The binder, a nanobody, covered a patch of ferrous iron transport protein A from Bacillota where helical segments lie beside beta strands and their connecting loops. Every structure and change in binding described here was computed by a predictive model rather than measured.

Target: MQSLQIPLSKLEKGESGKVRQLNISSDLRRRLLDLGCIEGTLITYLQASPANDPIAYRIRGSVLALRKDVSDQIFIVKEESL

Starting nanobody: QVQLVESGGGLVQAGDSLRLSCAASGRTSSLFAMAWFRQAPGKEREFVAAIFLNIPLTYYADSVRGRFTISKDNAKNTVNLRMNSLKSEDTAIYYCAAAENAAFVDAPYAGDYNYWGQGTQVTVSS

Numbering runs sequentially along each chain, not by an antibody scheme. The starting design, which had no reliable modelled pose, was the first running best.

## Mutant 1: position 54

Histidine in place of the binder's Asn54, in CDR2, left predicted binding about the same. Neither version docked convincingly, so there were no contacts to compare.

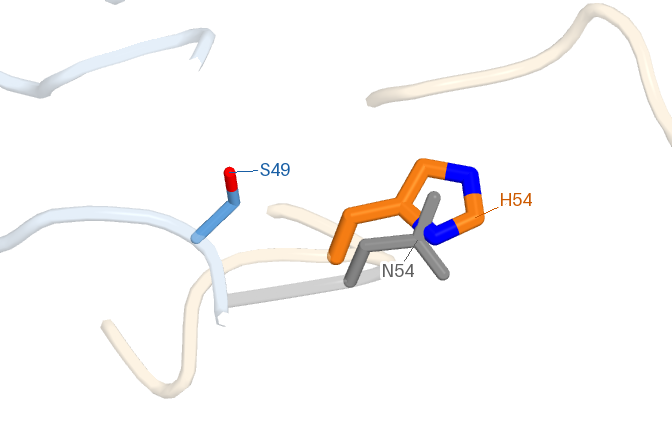
Histidine in place of Asn54 near the target's Ser49, with the old binder overlaid on the new pose (old side chain gray, new orange, target blue). Dashes in these pictures mark polar contacts in a single prediction; some don't hold up in repeat predictions, and the text doesn't count them.

## Mutant 2: position 57

Arginine in place of Leu57, also in CDR2, made no real difference to predicted binding. The pose stayed uncertain, and the starting design remained the running best.

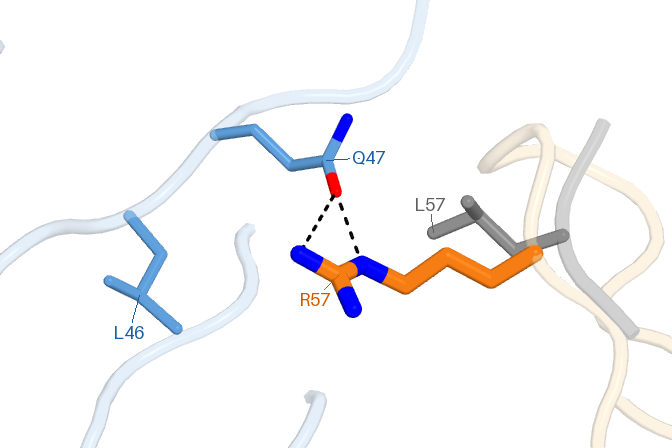
Arginine in place of Leu57 near the target's Leu46 and Gln47, with the old binder overlaid on the new pose.

## Mutant 3: position 101

Aspartate in place of Asn101, in CDR3, was predicted to boost binding. A well-defined pose appeared, with Asp101 forming a salt bridge to the target's Arg67. The two side chains are similar in size, so the added negative charge probably anchored the loop. This became the running best.

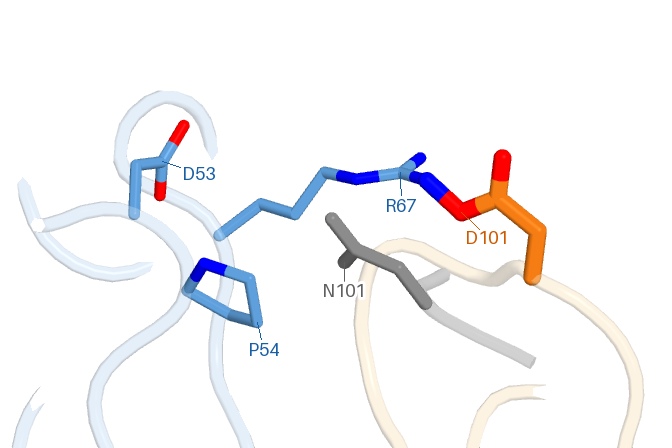
Aspartate in place of Asn101, with the target's Asp53, Pro54 and Arg67.

## Mutant 4: position 56

Valine in place of the binder's Pro56 diminished predicted binding. Proline had rested against the target's Gln47, which valine only grazed. The binder's Ile55 gained a backbone hydrogen bond to Gln47, but its Ala107 lost packing against the target's Val63. Proline's rigid ring may have helped shape CDR2, and it stayed.

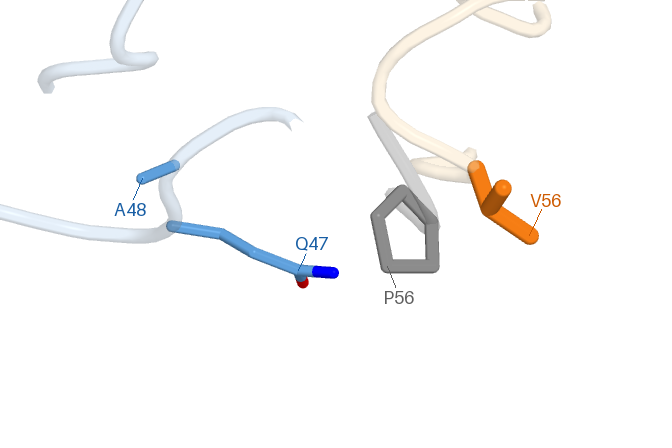
Valine in place of Pro56, with the target's Gln47 and Ala48.

## Mutant 5: positions 55, 56 and 105

Threonine in place of the binder's Ile55, tyrosine in place of Pro56 and leucine in place of Val105 were together predicted to diminish binding. Ile55 had lain against the target's Gln47, Ala48, Ser49 and Pro54, Pro56 against Gln47, and Val105 had shared a backbone hydrogen bond with the target's Ala65. The mutant had no dependable pose and was dropped, with no single replacement identifiable as the cause.

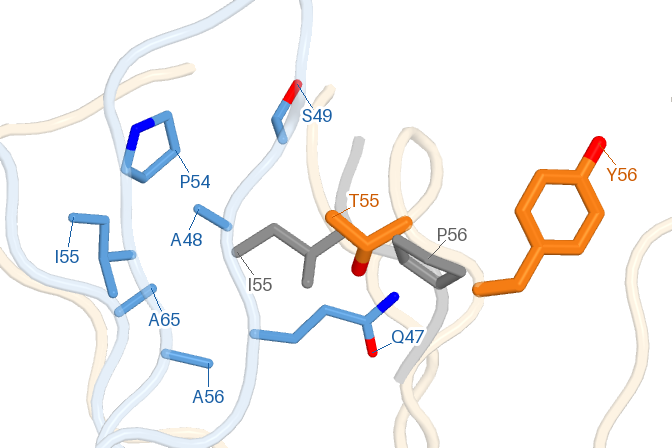
Threonine in place of Ile55 and tyrosine in place of Pro56, with the target's Gln47, Ala48, Ser49 and Pro54.

## Mutant 6: position 103

Predicted binding hardly moved with proline in place of Ala103. This CDR3 position kept its backbone hydrogen bond to the target's Arg67, and the ring added packing against that residue. Proline seemed tolerated, but the running best was unchanged.

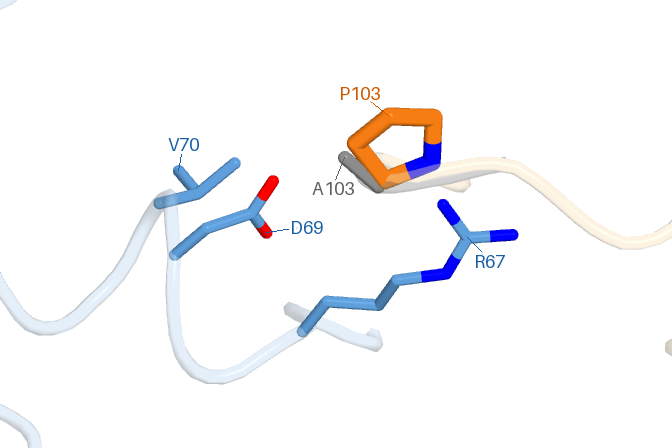
Proline in place of Ala103, with the target's Arg67, Asp69 and Val70.

## Mutant 7: positions 56, 57 and 106

Combining leucine in place of the binder's Pro56, glutamate in place of Leu57 and leucine in place of Asp106 diminished predicted binding. Pro56 and Leu57 had packed against the target's Gln47 and Leu46 respectively, while Asp106 had hydrogen bonded to its Ser62 and leaned on its Leu64. The pose became uncertain. A charge beside Leu46 could be costly, but the effects could not be separated, and none was kept.

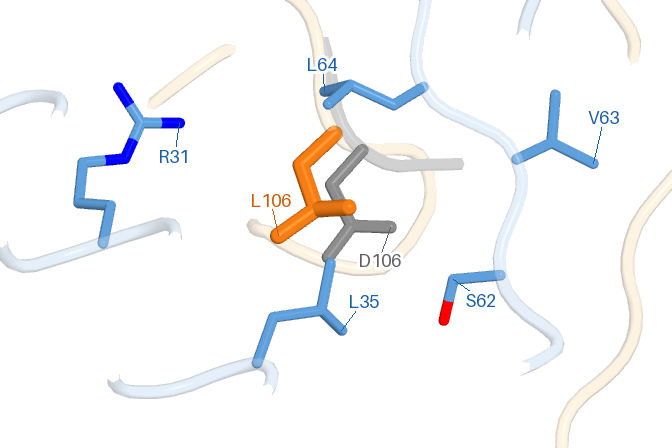
Leucine in place of Asp106, with the target's Ser62, Val63 and Leu64.

## Mutant 8: positions 52, 102 and 112

Tryptophan in place of Phe52, lysine in place of Ala102 and asparagine in place of Asp112 were predicted to diminish binding sharply. Phe52, in CDR2, had covered the target's Val63 and Ala65. In CDR3, Ala102 had brushed the target's Arg67, and Asp112 had formed a salt bridge with its Arg31. No credible pose remained, and the mutant was discarded. Crowding by tryptophan, repulsion between lysine and Arg67, or removal of the acid could each have contributed.

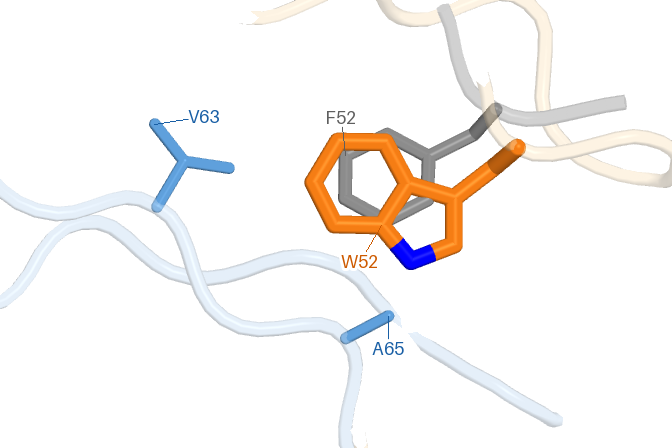
Tryptophan in place of Phe52, with the target's Val63 and Ala65.

## Mutant 9: position 55

With valine in place of the binder's Ile55, predicted binding fell. Valine still met the target's Gln47, Ala48 and Ser49 but no longer reached its Pro54. That lost reach apparently outweighed new packing between the binder's Ala103 and the target's Arg67, so isoleucine stayed.

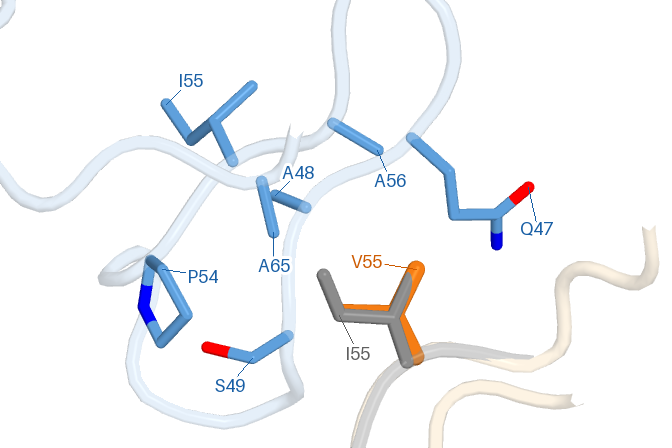
Valine in place of Ile55, with the target's Gln47, Ala48, Ser49 and Pro54.

## Mutant 10: position 55

Serine in place of the binder's Ile55 was predicted to diminish binding greatly. Where isoleucine had spanned the target's surface from Gln47 to Pro54, serine gave no trustworthy pose and was not kept. Being small and polar, it presumably gave up far more hydrophobic contact than valine had.

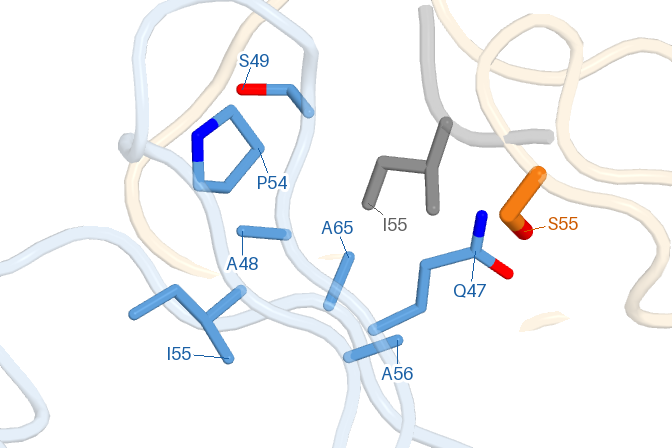
Serine in place of Ile55, with the target's Gln47, Ala48, Ser49 and Pro54.

## Mutant 11: position 108

A boost in predicted binding came from aspartate in place of Pro108, in CDR3. Proline had lightly touched the target's Ser62 and Val63, and aspartate only skimmed Ser62. The binder's Ala103 gained packing on the target's Arg67, while its Asp106 lost the hydrogen bond to Ser62. These shifts did not clearly explain the gain, but this became the running best.

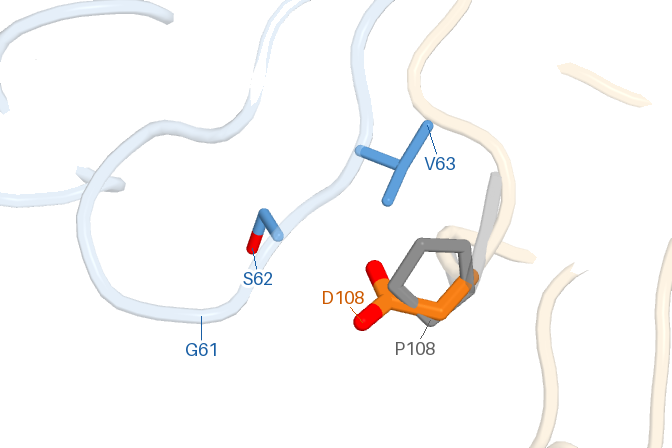
Aspartate in place of Pro108, with the target's Gly61, Ser62 and Val63.

## Mutant 12: position 102

Tyrosine in place of Ala102 was predicted to diminish binding. Like alanine, it made only glancing contact with the target's Arg67. The binder's Phe104 picked up the target's Leu35, but Ala103 and Asp106 lost their packing on the target's Arg67 and Leu64 respectively. The bulky ring may have nudged CDR3 out of position, and alanine was retained.

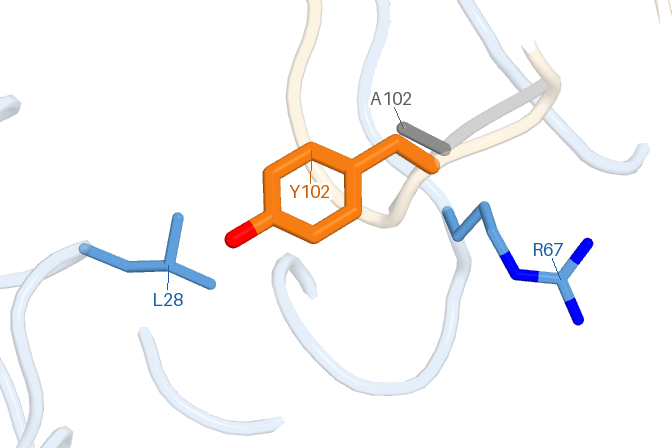
Tyrosine in place of Ala102, with the target's Leu28 and Arg67.

## Mutant 13: position 106

Asparagine in place of Asp106 boosted predicted binding. Both packed against the target's Leu64, where a neutral amide is probably easier to bury than a charge. The binder's Asp108 gained a hydrogen bond to the target's Ser62 and its Tyr59 settled against that serine, although its Tyr109 lost packing on the target's Arg31. This mutant took over as the running best.

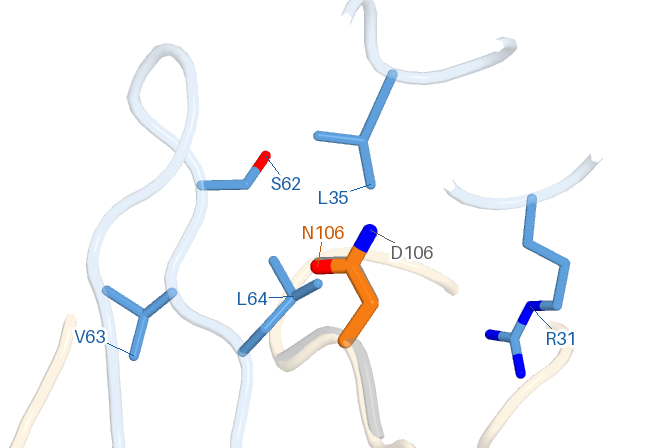
Asparagine in place of Asp106, with the target's Ser62, Val63 and Leu64.

## Mutant 14: position 102

Asparagine in place of Ala102 left predicted binding essentially level. It too only brushed the target's Arg67, and the binder's Ile55 lost contact with the target's Ala48 at no evident cost. The running best stood.

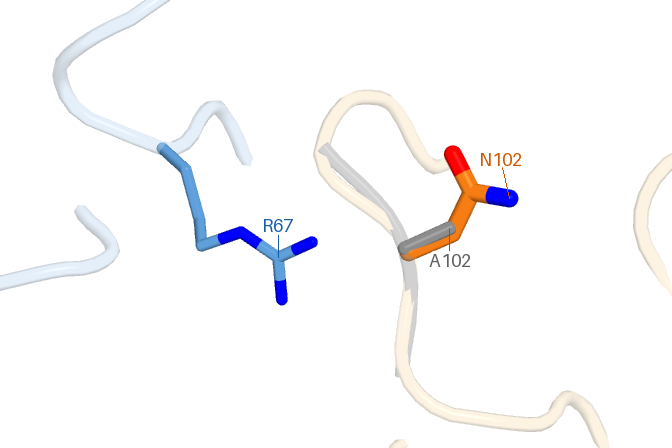
Asparagine in place of Ala102, with the target's Arg67.

## Mutant 15: positions 32, 103 and 104

Leucine in place of the binder's Phe32, proline in place of Ala103 and leucine in place of Phe104 were jointly predicted to boost binding. In CDR1, Phe32 had packed on the target's Pro54 and Ala65, which leucine scarcely reached. Pro103 preserved alanine's backbone hydrogen bond and packing with the target's Arg67. Leu104 kept phenylalanine's contacts with the target's Leu28, Leu32, Leu64 and Leu66, but not with Arg31.

Leucine may fit that hydrophobic cluster more comfortably, and proline alone had been neutral in an earlier background, but no single replacement could be credited. All three entered the running best.

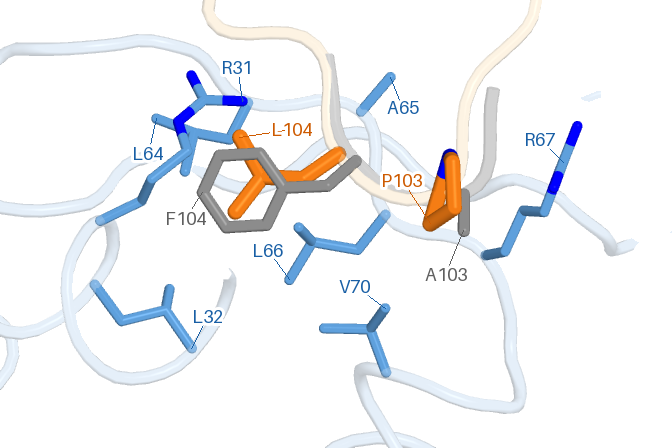
Leucine in place of Phe104 and proline in place of Ala103, with the target's Leu32, Leu64, Leu66 and Arg67.

## Mutant 16: position 102

Serine in place of Ala102 had no appreciable effect on predicted binding and was not adopted. Contact with the target's Arg67 remained marginal, suggesting that this position accepted smaller side chains without gaining from them.

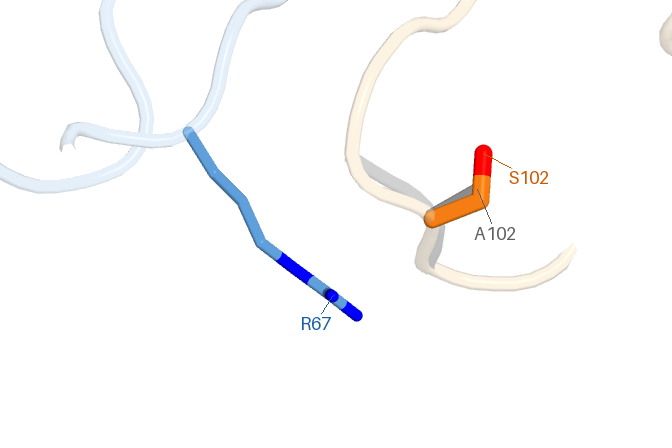
Serine in place of Ala102, with the target's Arg67.

## Mutant 17: position 55

Lysine in place of the binder's Ile55 diminished predicted binding. It kept packing on the target's Gln47, added a backbone hydrogen bond there and reached Pro50, but gave up Ala48, Ser49, Pro54 and Ala56. The binder's Pro56 also lost the target's Gln47, while its Asn54, Leu57 and Asp101 gained contacts with the target's Pro50, Gln47 and Arg67 respectively. These apparently could not make up for isoleucine's snug nonpolar fit, and lysine was not kept.

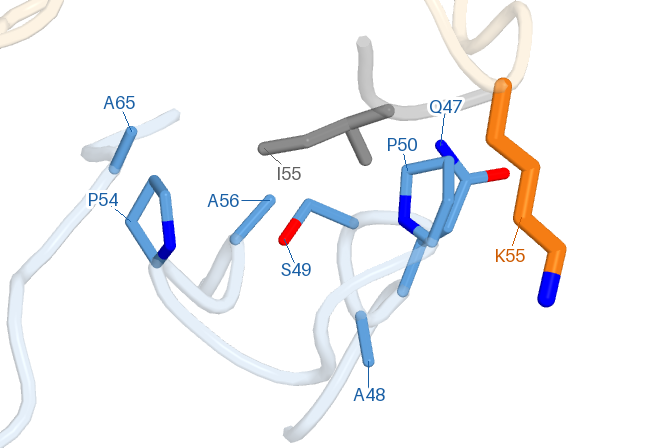
Lysine in place of Ile55, with the target's Gln47, Ala48, Ser49, Pro50 and Pro54.

## What this target wants from a binder

Mutant 15 was the best design overall, with a confidently modelled interface and predicted binding far above the start. It carried the replacements Leu32, Asp101, Pro103, Leu104, Asn106 and Asp108.

Final nanobody: QVQLVESGGGLVQAGDSLRLSCAASGRTSSLLAMAWFRQAPGKEREFVAAIFLNIPLTYYADSVRGRFTISKDNAKNTVNLRMNSLKSEDTAIYYCAAAEDAPLVNADYAGDYNYWGQGTQVTVSS

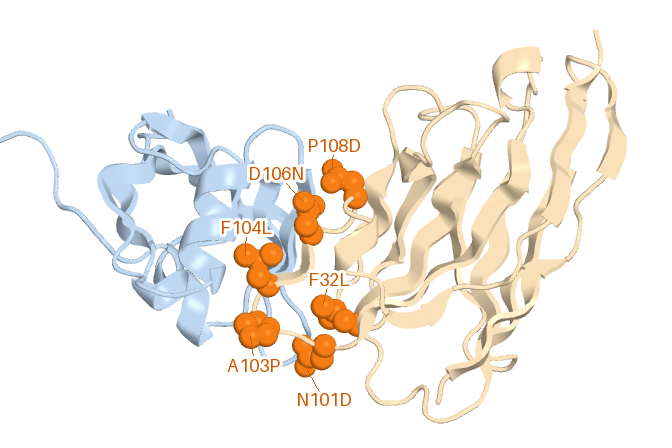
The final complex, with the target pale blue, the binder pale orange and side chains that differ from the start as orange spheres.

The predictions favored a CDR3 laid along the target's strand and adjoining loop, with binder residues 103, 105 and 107 making backbone hydrogen bonds to the target's Arg67, Ala65 and Val63. They favored an acid at 101 facing the target's Arg67, a neutral amide at 106 against its Leu64, and aspartate at 108 beside its Ser62. The best design also placed a hydrophobic residue at 104 among the target's leucines and paired Asp112 with its Arg31, though neither was tested alone.

In CDR2, the predictions favored isoleucine at 55 and proline at 56 around the target's Gln47, supported by Phe52, Leu57 and Tyr59 on the neighbouring target surface. They argued against a shorter, polar or charged side chain at 55, trading away the proline at 56, and a bulky ring at 102.